# Side-chain swaps in a minibinder against a peptidase C-terminal domain

A binder at this site has to cover exposed leucines and isoleucines on a set of strands while accommodating the hydroxyls and backbone groups of the loops around them. The target is the peptidase C-terminal archaeal/bacterial domain-containing protein of Oscillatoria sp. FACHB-1407, and the binder is a 77-residue minibinder.

Target sequence, possibly a single domain: MTAEVKAQSSSEILLQETGVLETGDASLSSSGILYDEYTFEGSAGIPIRINWSSEEFPANLILLDSGYSILAIIAANGELIQEAGDSAIQNLETRPTATGASAGFSLSQPGMYRVIIAAPDAASDGQYSLSVVTETAP

Starting binder: GDIVRFTFYTSDGGRKVVSVDLEDITNPDVREFLRKLREEGGNPELRFSPKPSPLINYAFSVTIDFLYLRYEYLRRQ

Backbone model:
Amino acid sequence: MTAEVKAQSSSEILLQETGVLETGDASLSSSGILYDEYTFEGSAGIPIRINWSSEEFPANLILLDSGYSILAIIAANGELIQEAGDSAIQNLETRPTATGASAGFSLSQPGMYRVIIAAPDAASDGQYSLSVVTETAP
Amino acid sequence: GDIVRFTFYTSDGGRKVVSVDLEDITNPDVREFLRKLREEGGNPELRFSPKPSPLINYAFSVTIDFLYLRYEYLRRQ
Repeated sequence: MTAEVKAQSSSEILLQETGVLETGDASLSSSGILYDEYTFEGSAGIPIRINWSSEEFPANLILLDSGYSILAIIAANGELIQEAGDSAIQNLETRPTATGASAGFSLSQPGMYRVIIAAPDAASDGQYSLSVVTETAP
Repeated sequence: GDIVRFTFYTSDGGRKVVSVDLEDITNPDVREFLRKLREEGGNPELRFSPKPSPLINYAFSVTIDFLYLRYEYLRRQ
């Protein structure tokens, strides 16, 4: 009999979505860019991994606090376009994946956060996937 | 035109002014929001530092649009 002595590492799924950007969805008023918005409850200091992908369009990720302050903008190829200058997110790393990108970070404050999947221009639409999970430290 | 100007600071210490022509804004609620920003004493100084990149204009456009969404969020509280 082998018992797990430490608390079992658990990744908690905060968001798991398959969505579609399509005509009629919300769009950014100055650019016409289609986007979808999701929310999750964040915990301070808990590592988070966001993965997103699309085979139909280059999907960008925008992370915001509950009041729509931008915390990060990350391109479909994993390029960090923008990171907030305060310490709201910590240890942000981004990288490309086969059809999208991945971002890992910790939040400095608990609360509600917003994740936006956005098109790169007004002409782009299509299906995408998004996951937000915790990565528990041992 | 009817112009609102935003001042941004980039992570390399640069400063950029982005102009929005209100005649190009079709959503009347966004147009009125931008008009009020200008009337209330000027261009907002945005507290973000985009990295210099080919995507810098995307960052500016997204930031301006989310200023409106933040305004709407706060107004509804």

All structures and binding outcomes here come from computation, and none is measured. Each variant is compared with the template, the best design so far, which initially is the starting binder. Its second helix supplies most of the contacts. Residues belong to the binder unless assigned to the target.

## Phenylalanine 48 to tryptophan, alanine 59 to leucine

Loop residue Phe48 rests against target Gln82, and Ala59 in the second helix grazes target Ile73 and Ile81. The variant is predicted to bind less strongly than the template.

Trp48 adds target Ile70 and Leu59 reaches target Gln82, but Tyr73 loses target Tyr68. The added bulk may shift the helix.

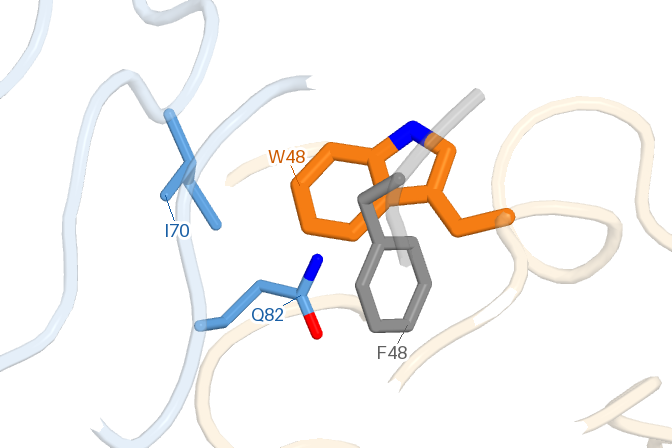
Phenylalanine 48 to tryptophan near target Ile70 and Gln82, with the old side chain gray, the new one orange and target residues blue. Only one of the repeated predictions is pictured each time, with dashes for its possible hydrogen bonds; only those that persist from model to model count as bonds in the text.

## Asparagine 27 to histidine, threonine 63 to methionine

Asn27, in a loop, brushes target Ser29, as Thr63 in the second helix does target Ile70. This variant is modelled as an about equally effective binder, and the template stays.

Both new side chains remain marginal to the interface, which probably explains why little changes.

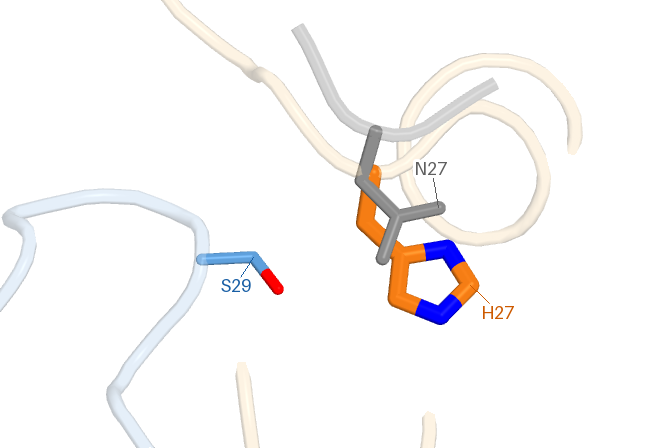
Asparagine 27 to histidine beside target Ser29.

## Serine 49 to alanine, tyrosine 73 to glutamate

Loop residue Ser49 skims target Gln82, while Tyr73, late in the second helix, covers target Ser66, Gly67 and Tyr68. If these swaps are made, the binder is expected to bind worse.

Ala49 only brushes target Ile81. Glu73 gives up the loop contacts for a salt bridge to target Arg114, and an exposed charge pair may not repay the loss of aromatic packing.

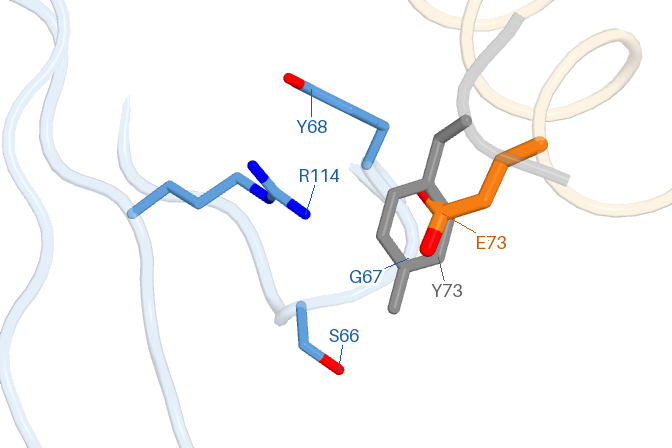
Tyrosine 73 to glutamate with target Ser66, Gly67, Tyr68 and Arg114.

## Aspartate 65 to valine, tyrosine 73 to arginine

Asp65 in the second helix contacts target Leu28 and hydrogen-bonds to target Ser29, Ser30 and Ser31. Tyr73 covers target residues 66 to 68. Predicted affinity is far lower than the template's.

Val65 retains only target Leu28, having no side-chain group to accept hydrogen bonds. Arg73 keeps target Tyr68 but brings positive charge near target Arg114. Both effects plausibly contribute.

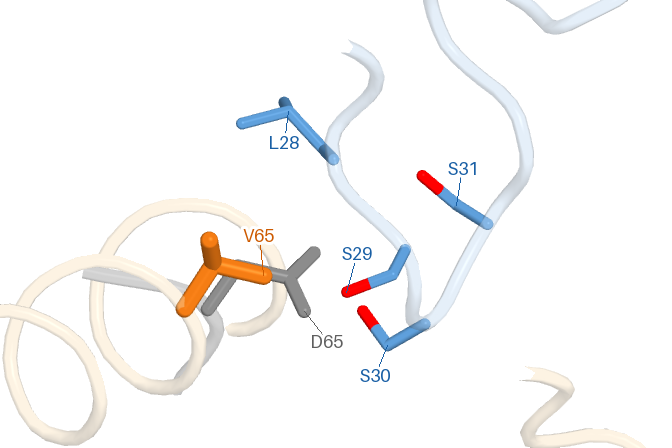
Aspartate 65 to valine with target Leu28 through Ser31.

## Phenylalanine 48 to leucine, lysine 51 to leucine

Phe48 meets target Gln82. In the same loop, Lys51 contacts target Leu80 and forms a backbone hydrogen bond with target Ile81. Introducing both leucines is predicted to weaken binding.

Leu48 keeps target Gln82, and Leu51 lies against target Ile81 without the backbone bond. The loop may sit less favorably, although neither swap is tested alone.

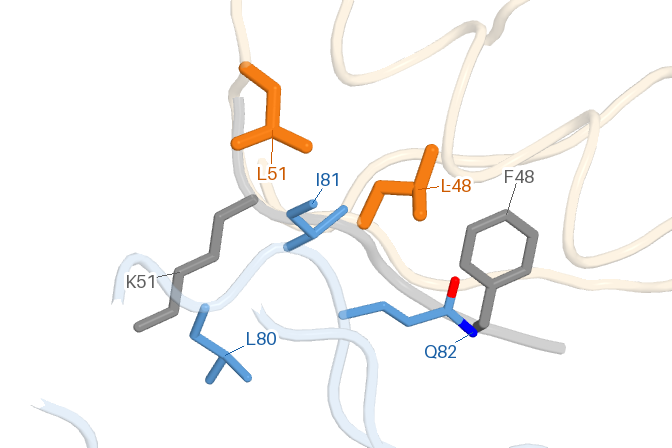
Lysine 51 and phenylalanine 48 to leucine near target Leu80, Ile81 and Gln82, with the old binder overlaid on the new pose.

## Arginine 31 to lysine, serine 49 to asparagine

Arg31 in the first helix has no persistent target contact, and Ser49 skims target Gln82. Predicted binding holds, and the template is retained.

Lys31 and Asn49 are as peripheral as their predecessors, consistent with the neutral result.

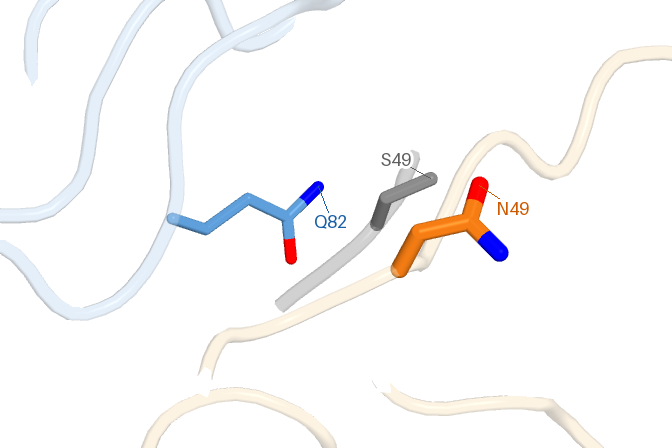
Serine 49 to asparagine beside target Gln82.

## Valine 30 to alanine, tyrosine 73 to arginine

Val30 in the first helix contacts target Ser29, and Tyr73 lies over target Ser66 through Tyr68. The variant is computed to bind far less strongly than the template.

No reliable bound arrangement emerges, so contacts cannot explain the result. Both variants containing Arg73 fall steeply, which casts suspicion on it without clearing Ala30.

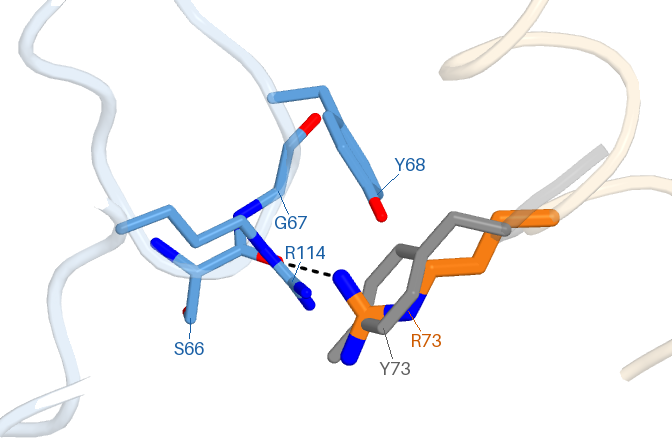
Tyrosine 73 to arginine with target Ser66, Gly67, Tyr68 and Arg114.

## Leucine 55 to isoleucine, arginine 70 to asparagine

On the second helix, Leu55 contacts target Ile81, and Arg70 lies along target Gly67 and Tyr68. The variant is a weaker predicted binder.

Ile55 keeps target Ile81. Asn70 trades packing for a hydrogen bond to the backbone of target Gly67, while Asp65 loses target Ser30 and adds a bond to target Ser29. Asparagine may be too short to replace arginine's coverage.

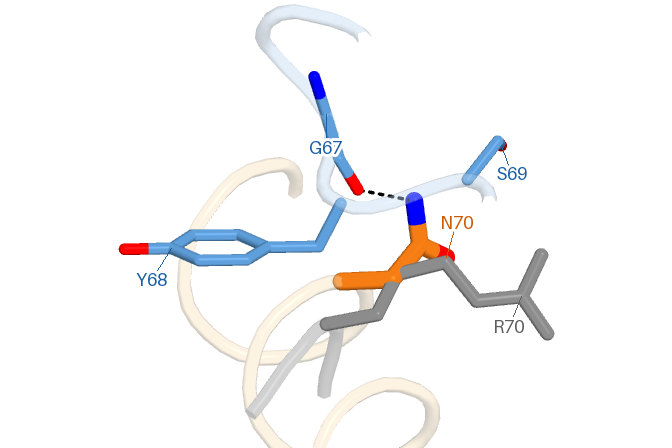
Arginine 70 to asparagine with target Gly67, Tyr68 and Ser69.

## Arginine 70 to asparagine, tyrosine 73 to phenylalanine

Arg70 and Tyr73 together cover target Ser66 through Tyr68. With both swapped, the binder is expected to bind worse.

Asn70 again bonds to the backbone of target Gly67, the only residue that Phe73 still covers. Neither now rests on target Tyr68, a likely cost.

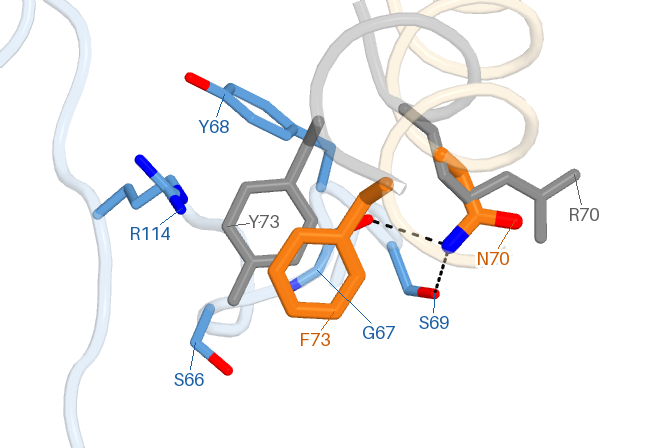
Tyrosine 73 to phenylalanine and arginine 70 to asparagine with target Ser66 through Ser69 and Arg114.

## Serine 49 to asparagine, proline 50 to leucine

Ser49 and its loop neighbor Pro50 lightly touch target Gln82, and Pro50 also grazes target Ile81. Computed affinity is similar, so the template stands.

Asn49 contacts target Glu83 and hydrogen-bonds to the backbone of target Ala84. Leu50 meets target Ile70 and Ile81. These gains bring no evident benefit, perhaps because a loop without proline costs more to order.

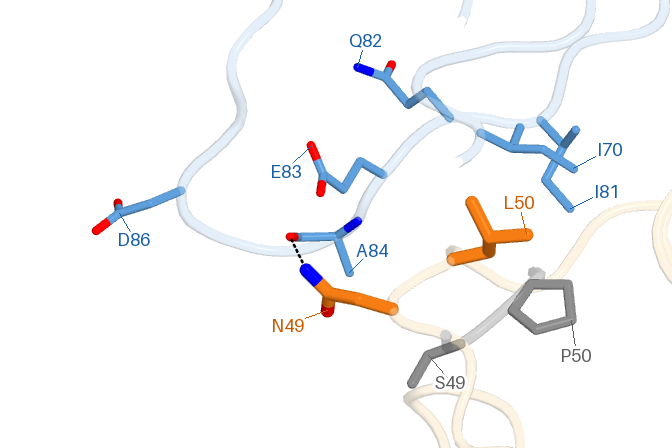
Serine 49 to asparagine and proline 50 to leucine near target Ile70 and Ile81 through Ala84, with the old binder overlaid on the new pose.

## Lysine 51 to phenylalanine, tyrosine 58 to methionine

Lys51 engages target Leu80 and Ile81. Tyr58, on the second helix, sits among target Ile33, Asn60, Ile73 and Pro120, hydrogen-bonding to that asparagine and the backbone of target Ala119. Introducing these swaps is predicted to weaken binding greatly.

Phe51 makes no lasting contact, and Met58 only grazes the site. Losing a ring that both packs and hydrogen-bonds probably matters, although the two swaps are not separated.

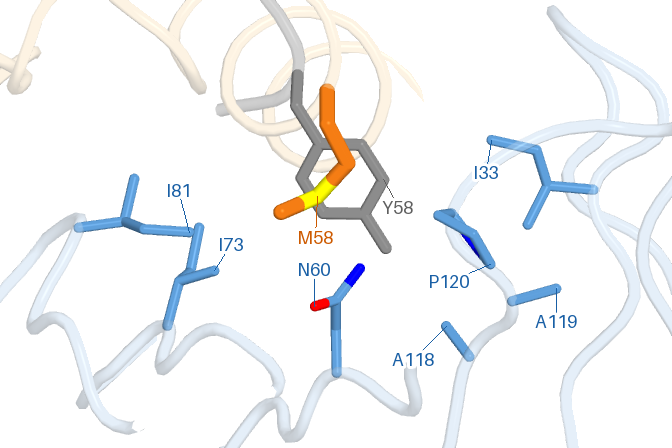
Tyrosine 58 to methionine with target Ile33, Asn60, Ile73, Ala119 and Pro120.

## Threonine 63 to asparagine, phenylalanine 66 to methionine

Thr63 brushes target Ile70. One helical turn along, Phe66 contacts target Leu28, Ile62, Leu64, Tyr68, Ile70 and Ile116. Predicted binding improves, and this variant becomes the template.

Asn63 rests on target Ile70 and hydrogen-bonds to target Gln82. Met66 keeps target Leu64, Ile70 and Ile116, while Ser61 gains bonds to target Ser30 and Ser31. Flexible methionine may let the helix settle into these polar contacts, but the credit belongs to the pair.

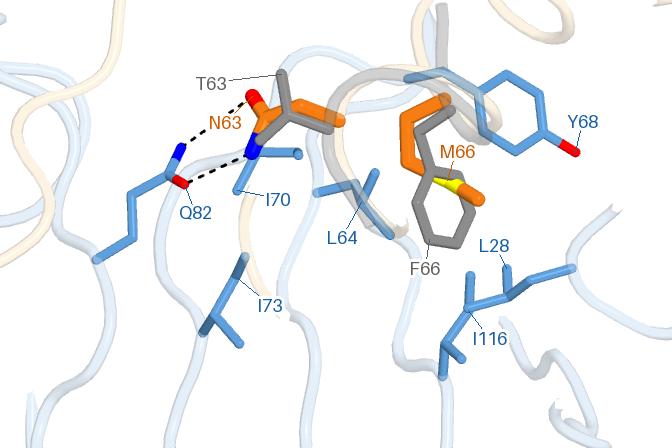
Phenylalanine 66 to methionine and threonine 63 to asparagine with target Leu64, Ile70, Gln82 and Ile116.

## Phenylalanine 48 to histidine, leucine 69 to methionine

Phe48 contacts target Gln82, and Leu69 in the second helix contacts target Tyr68. The variant is predicted to bind about as strongly as the new template and is not carried forward.

His48 bonds through its backbone to target Gln82 and touches target Ala84. Met69 keeps target Tyr68 and adds target Tyr35. Both appear to be adequate substitutes.

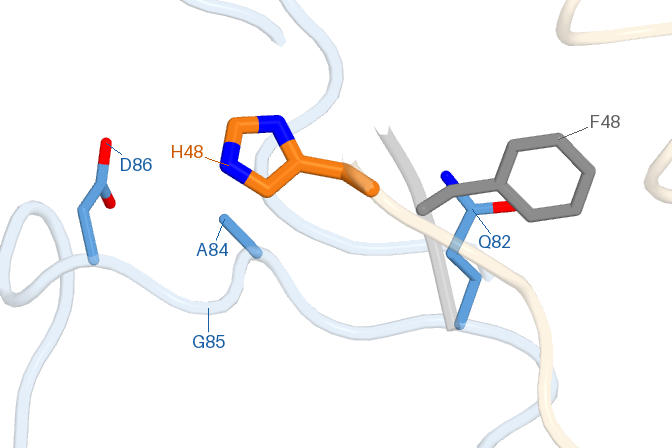
Phenylalanine 48 to histidine with target Gln82 and Ala84 through Asp86.

## Leucine 55 to proline, valine 62 to alanine

Leu55 covers target Ile81, and Val62, midway along the same helix, covers target Ile62 and Ile73. The variant is modelled as a weaker binder.

Pro55 loses steady contact, and Ala62 scarcely reaches the target's isoleucines. Reduced hydrophobic burial is the likely cause, and proline may also disturb the helix.

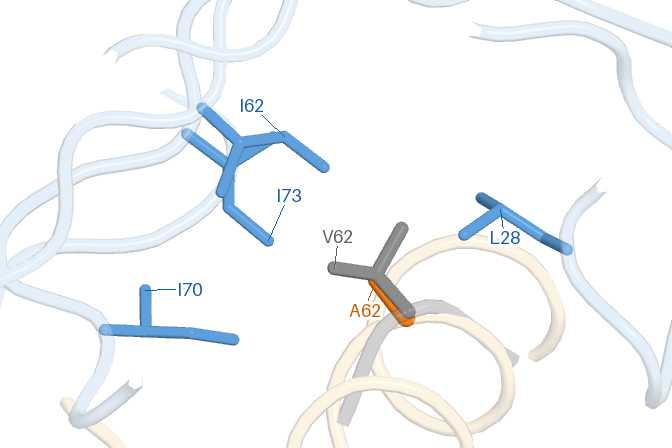
Valine 62 to alanine with target Leu28, Ile62, Ile70 and Ile73.

## Aspartate 65 to glutamate, arginine 70 to lysine

In this template, Asp65 contacts target Leu28 and hydrogen-bonds to target Ser29, while Arg70 bonds to target Ser69 and the backbone of target Gly67. If both swaps are made, the binder is expected to bind about equally well, leaving the template unchanged.

Glu65 reproduces the aspartate's contacts. Lys70 keeps the bond to target Ser69 and lies against target Tyr68. Preserving each side chain's general chemistry seems sufficient.

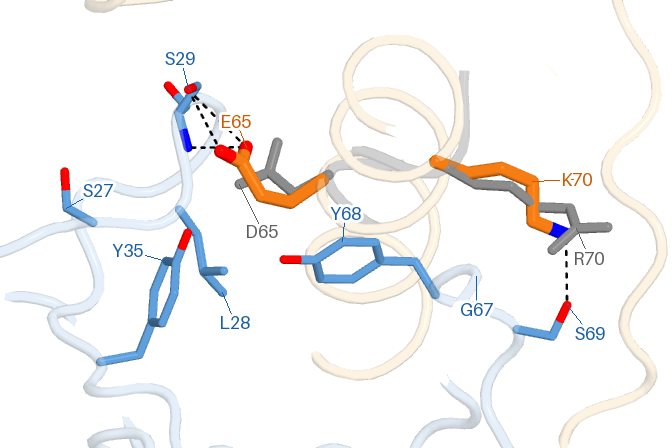
Aspartate 65 to glutamate and arginine 70 to lysine with target Leu28, Ser29 and Gly67 through Ser69.

## Leucine 55 to tyrosine, aspartate 65 to glutamate

Leu55 touches only target Ile81, and Asp65 engages target Leu28 and Ser29. Predicted affinity is higher, and both swaps enter the template.

Tyr55 spans target Ala75, Glu79 and Ile81 and hydrogen-bonds to that glutamate. Glu65 keeps the earlier contacts and was part of the preceding neutral variant, so Tyr55 is the likelier contributor, though it is never tested alone.

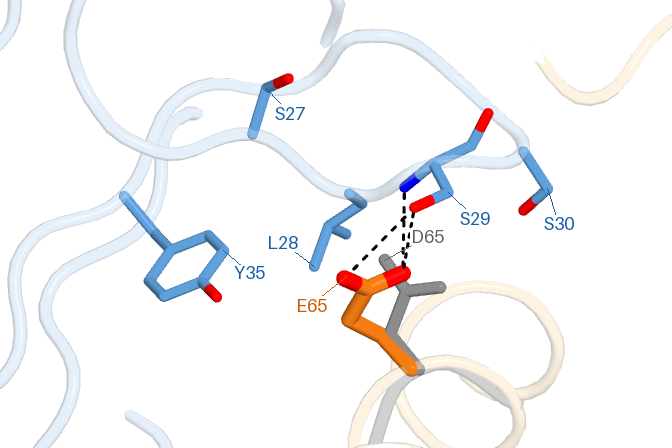
Aspartate 65 to glutamate with target Ser27 through Ser30 and Tyr35.

## Valine 30 to phenylalanine, proline 50 to leucine

Val30 contacts target Ser29, and Pro50 grazes target Ile81. Computed binding holds, and neither swap is kept.

Phe30 adds target Ser30 and Leu50 meets target Gln82, but Ile25 loses target Ser29 and Ser30, and Arg70 no longer packs against target Gly67. Gains and losses may cancel.

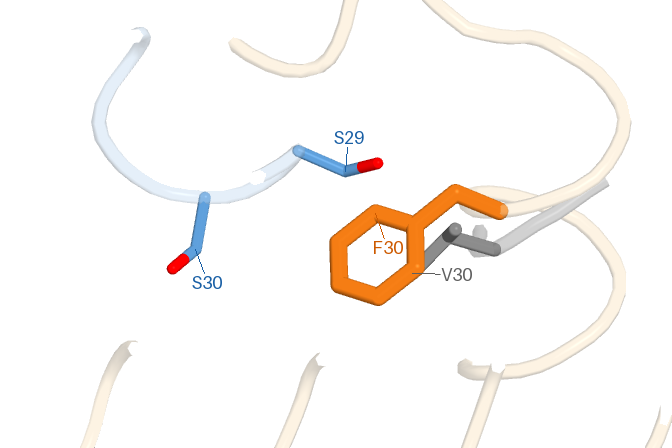
Valine 30 to phenylalanine with target Ser29 and Ser30.

## Phenylalanine 48 to aspartate, leucine 69 to isoleucine

Phe48 rests on target Gln82, and Leu69 on target Tyr68. The variant is predicted to bind less strongly than the template.

Ile69 keeps its partner, whereas Asp48 leaves target Gln82 for target Ala84 and a bond to the backbone of target Gly85. A carboxylate may be poorly suited to this acidic stretch of the target, although the branching of Ile69 could also cost helix stability.

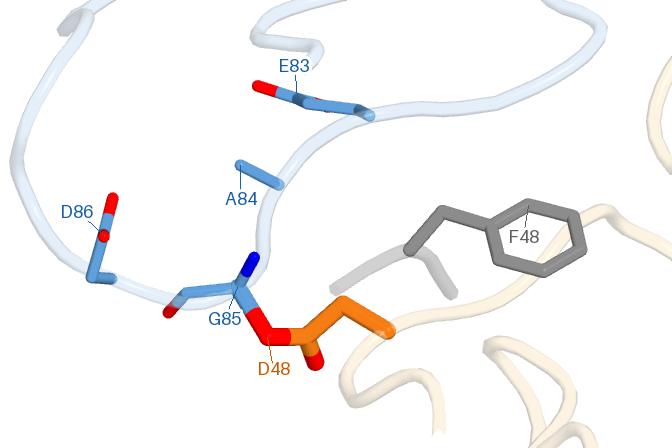
Phenylalanine 48 to aspartate near target Glu83 through Asp86, with the old binder overlaid on the new pose.

## The resulting design and what the target favors

The best design carries leucine 55 to tyrosine, threonine 63 to asparagine, aspartate 65 to glutamate and phenylalanine 66 to methionine. It is predicted to bind better than the starting binder, with a confidently modelled interface.

Final binder: GDIVRFTFYTSDGGRKVVSVDLEDITNPDVREFLRKLREEGGNPELRFSPKPSPYINYAFSVNIEMLYLRYEYLRRQ

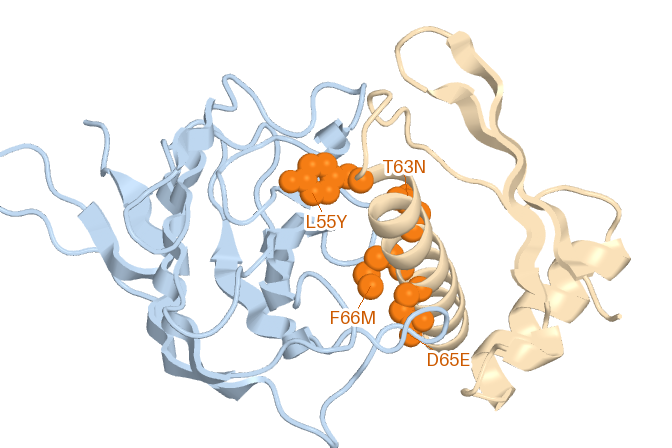
The final complex, with the target pale blue, the binder pale orange and side chains that differ from the start as orange spheres.

The predictions favor a helix with a hydrophobic center and hydrogen-bonding flanks, although paired swaps make each positional preference an inference. Val62 and Met66 cover the target's aliphatic strand surface. Tyrosines suit positions 55 and 58, where they both pack and bond, the first to target Glu79 and the second to target Asn60 and Ala119. Asn63 offers an amide to target Gln82, while Ser61 and either acidic residue at 65 engage the target's serine loop. Around target Tyr68, the models favor leucine or methionine at 69, a long basic side chain at 70 and tyrosine at 73.

The predictions disfavor variants that remove the ring at 58, shorten 62 or 70, put proline at 55 or valine at 65, or replace Tyr73, especially with arginine near target Arg114. Swaps in the binder loop from 48 to 51 appear only in variants with similar or weaker predicted binding, even when they add contacts.